# Tuning a minibinder against mitochondrial elongation factor Tu

The target is the tr-type G domain of bovine mitochondrial elongation factor Tu: KPHVNVGTIGHVDHGKTTLTAAITKILAEGGGAKFKKYEEIDNAPEERARGITINAAHVEYSTAARHYAHTDCPGHADYVKNMITGTAPLDGCILVVAANDGPMPQTREHLLLARQIGVEHVVVYVNKADAVQDSEMVELVELEIRELLTEFGYKGEETPIIVGSALCALEQRDPELGLKSVQKLLDAVDTYIPVPT

The starting design is a helical minibinder of 67 residues: RDLIRRVRDFLLDRYRRRDGDEDLIDDLEDFFNDIIDRHDFDDWDDREILKFVLRLFRRFRERRERR

Backbone model:
Amino acid sequence: KPHVNVGTIGHVDHGKTTLTAAITKILAEGGGAKFKKYEEIDNAPEERARGITINAAHVEYSTAARHYAHTDCPGHADYVKNMITGTAPLDGCILVVAANDGPMPQTREHLLLARQIGVEHVVVYVNKADAVQDSEMVELVELEIRELLTEFGYKGEETPIIVGSALCALEQRDPELGLKSVQKLLDAVDTYIPVPT
Amino acid sequence: RDLIRRVRDFLLDRYRRRDGDEDLIDDLEDFFNDIIDRHDFDDWDDREILKFVLRLFRRFRERRERR
């Protein structure tokens, strides 16, 4: 299987670490990952006390098609630079945006950094969709994200955007927003992010 | 009309959570109330309304940043 390096980027508290945990949980049931609890991914006591990720966390998992080295990027721009300039370049990113917040300043900062280091493919996960009852407001957020991607030179209209709730997936609630959304995300990552040459 | 009010309330809630800048929130509320008062969206589909509002919202932010 090809090896692909991916990272989650996005604003603090938008659920990057929860999504990473949900991915490993779902794939662990099929033998493609070892489930990592939230606490194991977010390992600094200061990070837990503040609810932010200071240092990058690394997990590995496999789909039927690929092996992934997945870096869970910290939310603060200063720490993301350190992770992005690490030893292994990213082949693609998963941009996590909370549905109730929409794009935030760190969302823009992370996309700028990704563009500057040459990441050409981004897949978006609109998280916390269970907190937004009005589906037309979720559509507004999707439009905001597509405009933002286009602003930074990505193909906003062609970018896969998956709507869901990583927490629902992790807690095995609401399969449409939970489990199925993470499966759709993994399918999009498998197909949209190219295998490195 | 009802969609624009929902967009207004959604975006105001978002900005109140972000920074608590009362002048920005007041200006944003006035911006949306002007859109609601000045436009008739009865013949527009929802996606057209959302795109229009986002375009105007972007201009609002750009003007405010120049100040």
């Amino acid at each position: 299987k090809p090896h692909v390096n991916v990272g989650t980027i996005g604003h603090v508290d938008h659920g990057k670490t929860t999504l990473t945990a949900a991915i490993t949980k779902i794939l662990a049931e099929g033998g493609g990952a070892k489930f990592k609890k939230y606490e194991e991914i977010d390992n600094a006591p200061e990070e837990r006390a503040r609810g932010i990720t200071i240092n990058a966390a690394h997990v590995e998992y496999s789909t039927a098609a690929r092996h992934y080295a997945h870096t869970d990027c910290p939310g603060h721009a200063d720490y993301v630079k350190n992770m992005i300039t690490g030893t292994a370049p990213l082949d693609g990113c998963i941009l996590v945006v909370a549905a109730n917040d929409g794009p935030m300043p760190q969302t823009r900062e992370h996309l700028l950094l990704a563009r500057q280091i040459g990441v050409e493919h981004v897949v978006v996960y609109v998280n916390k969709a269970d907190a937004v009852q009005d589906s037309e407001m979720v559509e507004l957020v999707e439009l905001e994200i597509r405009e933002l991607l286009t602003e930074f030179g990505y193909k906003g209209e062609e970018t896969p955007i998956i709507v869901g709730s990583a927490l629902c997936a992790l807690e095995q609630r609401d399969p449409e927003l939970g489990l199925k959304s993470v499966q759709k995300l993994l399918d999009a990552v498998d197909t949209y992010i190219p295998v490195p040459t | 009309r009802d969609l624009i009010r929902r967009v207004r309330d959604f975006l105001l809630d978002r900005y109140r959570r972000r920074d608590g800048d009362e002048d920005l929130i007041d200006d944003l509320e006035d911006f949306f109330n002007d859109i609601i008062d000045r436009h008739d969206f009865d013949d527009w589909d929802d996606r057209e309304i959302l795109k229009f509002v986002l375009r105007l919202f972007r201009r609002f932010r750009e003007r405010r940043e120049r100040r």

The site centres on a target helix whose hydrophobic residues, Met137, Leu140, Val141 and Leu143, lie among the acidic Glu136, Glu139, Glu144 and Glu147. Nearby loops contribute Val132, Asp134 and the stretch from Ala99 to Met104. The binder meets this surface with its helices 1 and 3.

All structures and binding outcomes described here are computed, not measured. Each trial makes one or more substitutions in the incumbent, the best design so far, and is compared with it. Substitutions always refer to the binder.

## Trial 1: L3H, F10I, R14E and R17Q

The verdict on L3H, F10I, R14E and R17Q is greatly reduced predicted binding. In the incumbent's helix 1, Leu3 rests against target Glu136, and Phe10 covers target Val132, Met137, Leu140 and Val141. Binder Arg14 and Arg17 hydrogen-bond to the target loop's backbone and form salt bridges with target Glu144 and Asp101, respectively.

The variant cannot be placed reliably. Shrinking the aromatic side chain and reversing a charge beside acidic residues are plausible causes, but neither is isolated. The starting design stays.

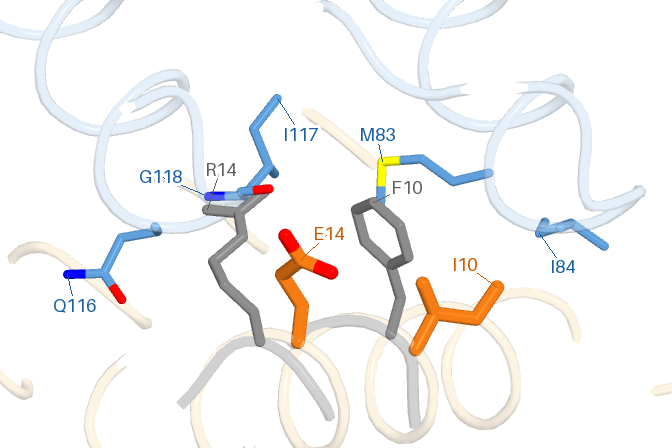
F10I and R14E, with the old binder laid onto the new pose, showing old side chains in gray, new ones in orange, and target Met83, Ile84, Gln116, Ile117 and Gly118 in blue. The close-ups each come from a single predicted structure, whose polar contacts are dashed; the discussion ignores those that don't recur across predictions.

## Trial 2: L11Y, D46N and R47E

Under L11Y, D46N and R47E, predicted affinity moves slightly upward. On helix 1, Tyr11 keeps leucine's contact with target Leu140 and also reaches target Glu144, making a hydrogen bond. On helix 3, neutral Asn46 hydrogen-bonds to target Glu136, which the aspartate probably repelled.

These gains may outweigh R47E, which trades a salt bridge with target Glu139 for neighbouring negative charges. All three substitutions are carried forward.

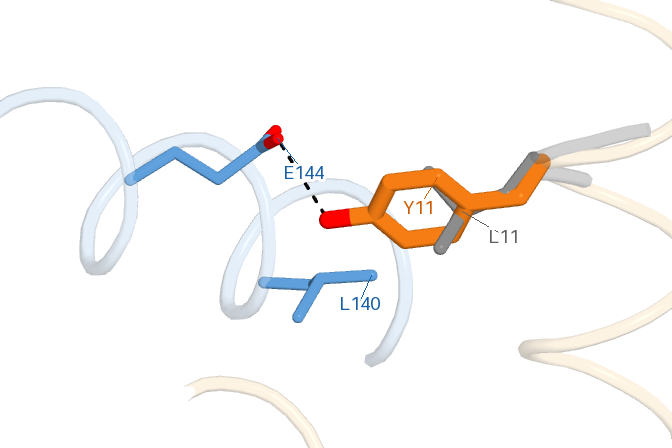
L11Y beside target Leu140 and Glu144.

## Trial 3: V7I, D45S and L54I

With V7I, D45S and L54I, modelled affinity is similar to the incumbent's. Binder Ile7 keeps valine's partners, and loop position 45 makes no lasting target contact before or after. Binder positions 51 and 54 lose touch with target Leu143, while binder Arg61 gains a salt bridge to target Glu151. These shifts may cancel, and nothing is kept.

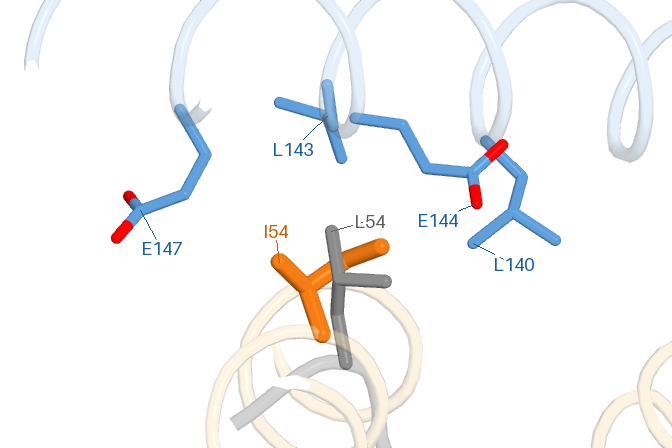
L54I among target Leu140, Leu143, Glu144 and Glu147.

## Trial 4: V7I

The verdict on V7I alone is essentially unchanged predicted binding. At this helix 1 position, valine and isoleucine both nestle against target Met137 and Leu140, so the extra carbon finds no new partner. The incumbent stands.

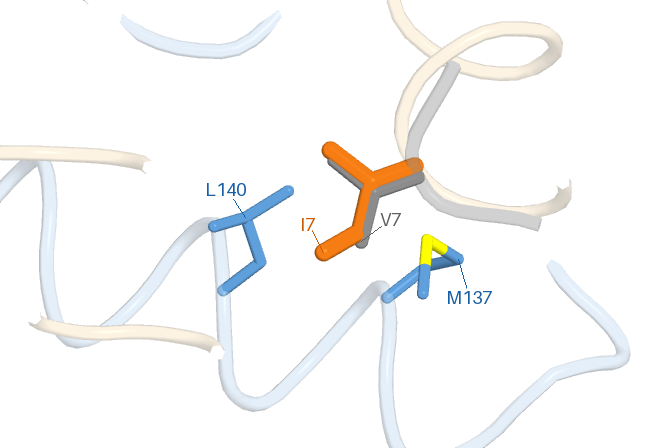
V7I beside target Met137 and Leu140.

## Trial 5: V7I, E47R, V53I and L54I

Under V7I, E47R, V53I and L54I, computed affinity hardly moves. Binder Ile7 and Ile54 keep their predecessors' contacts, and position 53 stays out of the interface. Binder Arg47 regains its salt bridge to target Glu139 and touches target Leu143, while binder Arg55 pairs with target Glu147. The contacts do not explain why these additions bring no benefit. The variant is set aside.

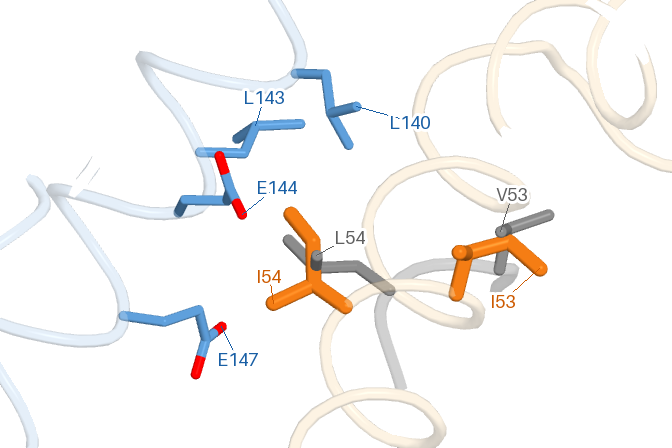
L54I and V53I with target Leu140, Leu143, Glu144 and Glu147.

## Trial 6: L3K, Y11R and R14Q

With L3K, Y11R and R14Q, predicted affinity is far lower than the incumbent's. No dependable bound arrangement emerges, leaving only the old contacts to reason from. Charged side chains replace binder Leu3 and Tyr11, the latter a partner of hydrophobic target Leu140. Glutamine cannot reproduce the salt bridge from binder Arg14 to target Glu144.

Trial 1 also alters positions 3 and 14, which casts suspicion on both without separating them. The incumbent stays.

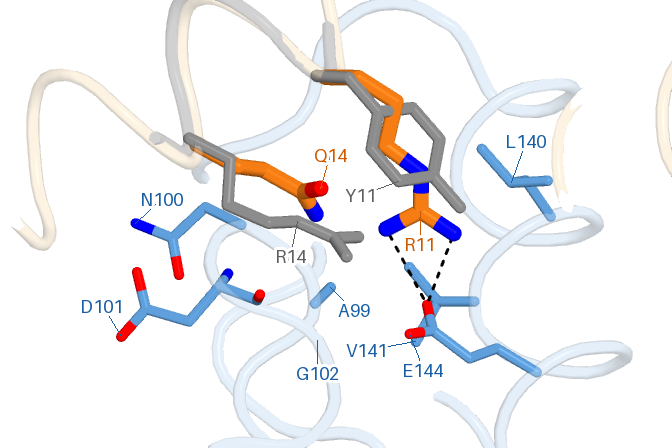
R14Q and Y11R with the target's Ala99 to Gly102 loop, Leu140, Val141 and Glu144.

## Trial 7: L54R

The verdict on L54R is improved predicted binding. On helix 3, Leu54 lies against target Leu140, Leu143, Glu144 and Glu147, where hydrophobic surface meets acidic surface. Arginine keeps these contacts and adds salt bridges to both glutamates. Its hydrocarbon stem probably stands in for leucine while its positive tip complements the acids.

Nearby, binder Arg58 settles against target Glu147, and binder Leu50 leaves target Leu140. The gain belongs to this single substitution, which joins the incumbent.

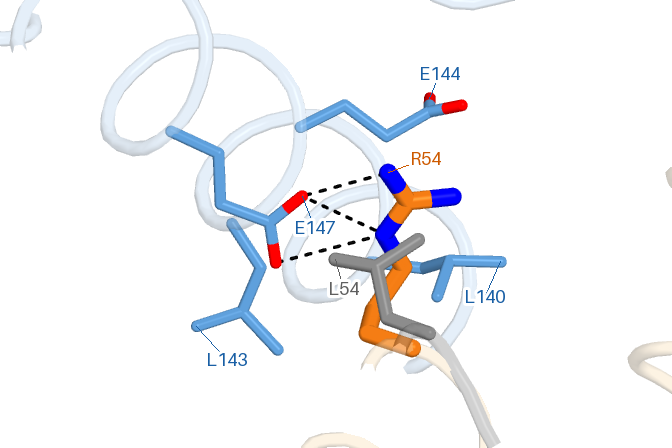
L54R among target Leu140, Leu143, Glu144 and Glu147.

## Trial 8: R17L

Under R17L, expected affinity stays about level. Leucine gives up the hydrogen bond from helix 1 to the backbone of target Asn100, along with the salt bridge to target Asp101. Binder Arg18 takes over that salt bridge at the cost of its own backbone hydrogen bonds, and binder Leu50 returns to target Leu140. This rearrangement may cushion the loss. Arg17 is retained.

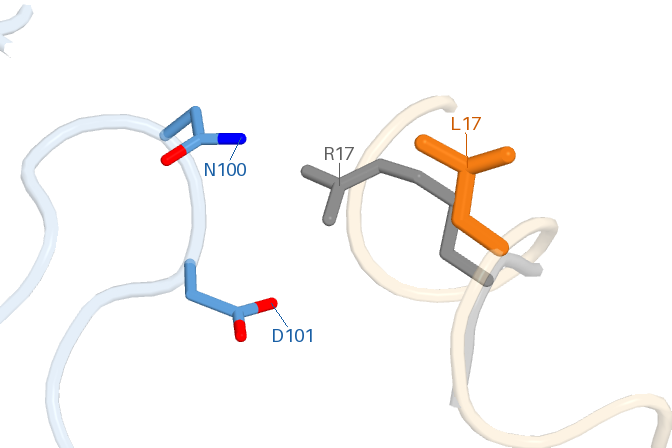
R17L beside target Asn100 and Asp101.

## Trial 9: V7I, R18W and E29R

With V7I, R18W and E29R, modelled affinity is similar to the incumbent's. On helix 1, Arg18 hydrogen-bonds to the backbone of target Asp101 and Pro103 and touches Met104. Tryptophan instead lies against target Met104 and Pro105, perhaps an even exchange of polar for nonpolar contact. Binder Ile7 keeps the same partners, and position 29, on helix 2, does not engage the target. Nothing is carried forward.

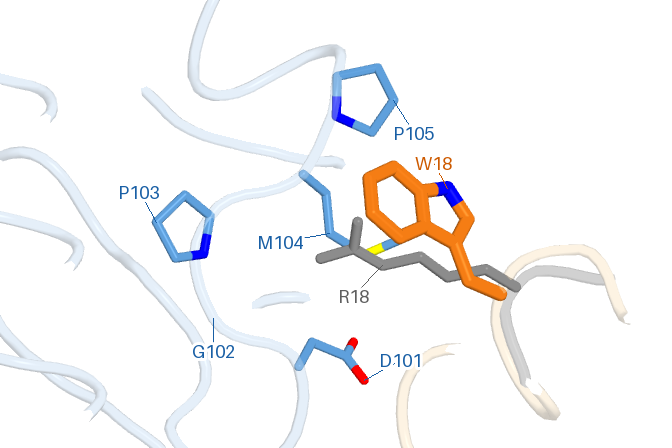
R18W with the target loop from Asp101 to Pro105.

## Trial 10: V7I, R18W, D42S and D43T

The verdict on V7I, R18W, D42S and D43T is slightly improved predicted binding. Binder Trp18 again replaces hydrogen bonding with packing, here against target Pro103 and Met104, and binder Ile7 still meets target Met137 and Leu140.

Binder loop positions 42 and 43 make no persistent target contact. Since V7I and R18W bring no gain in trial 9, removing negative charge or altering this loop may contribute, although no variant tests that alone. All four substitutions enter the incumbent.

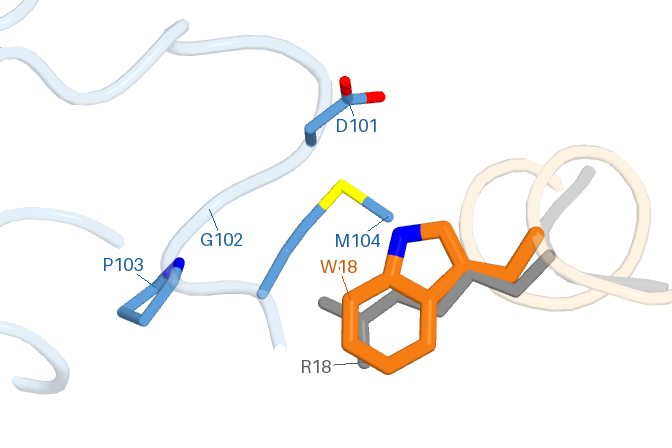
R18W with target Asp101, Gly102, Pro103 and Met104.

## Trial 11: Y11H, W18F and N46R

Under Y11H, W18F and N46R, predicted affinity drops sharply. The variant's position on the target is uncertain. Histidine may be too short and polar to span target Leu140 and Glu144 as tyrosine does, and phenylalanine offers less surface to target Pro103 and Met104. Arginine, despite its suitable charge, may fit poorly where asparagine hydrogen-bonds to target Glu136. No single cause can be assigned, and the incumbent stands.

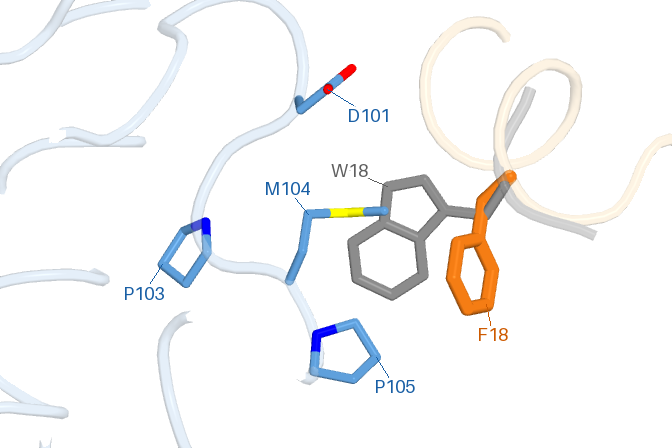
W18F with target Asp101, Pro103, Met104 and Pro105.

## Trial 12: R5E

With R5E, computed affinity is slightly higher than the incumbent's. Neither side chain at this helix 1 position steadily touches the target, so contacts do not explain the gain. Glutamate near the start of an arginine-rich helix may help stabilize the binder itself. R5E is kept.

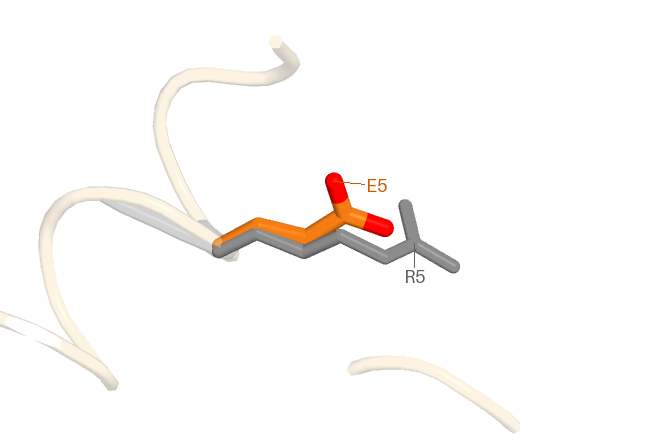
R5E, with no target residue close enough to be drawn.

## Trial 13: L50M

The verdict on L50M is essentially unchanged predicted binding. On helix 3, the longer methionine keeps leucine's contact with target Leu140 and extends to target Glu136 and Glu139. However, binder Leu3, Arg6 and Phe10 each lose some packing, and binder Arg61 approaches the like-charged target Arg108. Gains and losses may balance, and Leu50 stays.

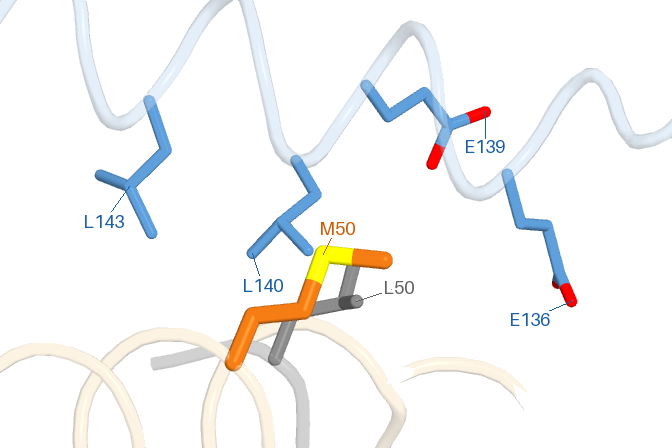
L50M among target Glu136, Glu139, Leu140 and Leu143.

## Trial 14: W18R, L50K, R54I and R63E

Under W18R, L50K, R54I and R63E, modelled affinity barely shifts. Binder Ile54 forfeits the salt bridges to target Glu144 and Glu147, while binder Lys50 forms new ones with target Glu136 and Glu139 and lies along Leu140 and Leu143. Relocating the positive charge along helix 3 may thus compensate. Binder Arg18 touches target Met104 but loses Pro103, and binder position 63 remains outside the interface. The incumbent is retained.

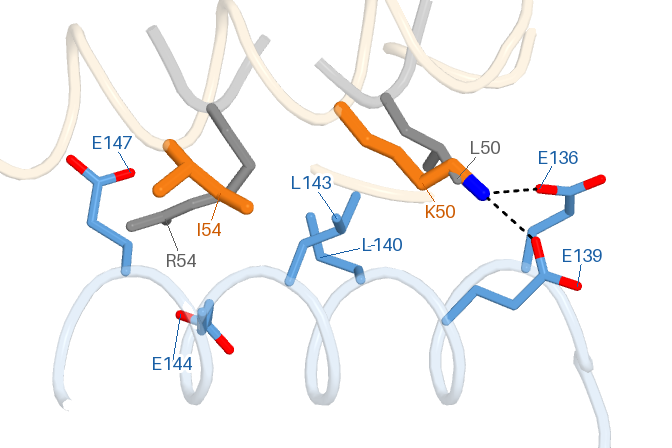
R54I and L50K with target Glu136, Glu139, Leu140, Leu143, Glu144 and Glu147.

## The resulting design

The best design carries R5E, V7I, L11Y, R18W, D42S, D43T, D46N, R47E and L54R: RDLIERIRDFYLDRYRRWDGDEDLIDDLEDFFNDIIDRHDFSTWDNEEILKFVRRLFRRFRERRERR

Its interface is modelled with confidence, and its predicted binding is far better than that of the starting design.

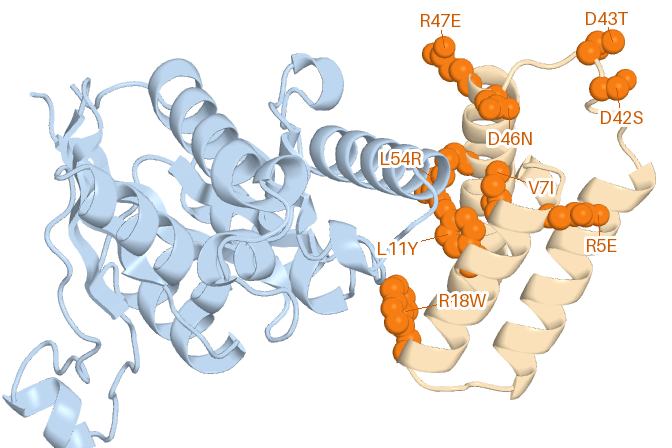
The whole final complex, with the target pale blue, the binder pale orange and side chains that differ from the start as orange spheres.

## What this target wants from a binder

The predictions favor a hydrophobic centre bordered by positive charges and hydrogen-bond donors. Binder Phe10, valine or isoleucine at 7, and Leu50 cover the patch around target Leu140. At its edge, side chains that both pack and make polar contacts suit the site: binder Tyr11 reaches target Glu144, and binder Arg54, the clearest isolated gain, pairs with target Glu144 and Glu147.

Around this centre, binder Arg6, Arg14, Arg17 and Arg58 meet target acids, and binder Asn46 hydrogen-bonds to target Glu136. Position 18 accepts arginine or tryptophan against the target loop, while positions 17 and 50 tolerate some change.

The predictions argue against disturbing several interface residues together, particularly in sets that remove Phe10, Tyr11 or Arg14. They offer little reward for swapping similar aliphatic side chains, and an added salt bridge does not by itself promise stronger predicted binding.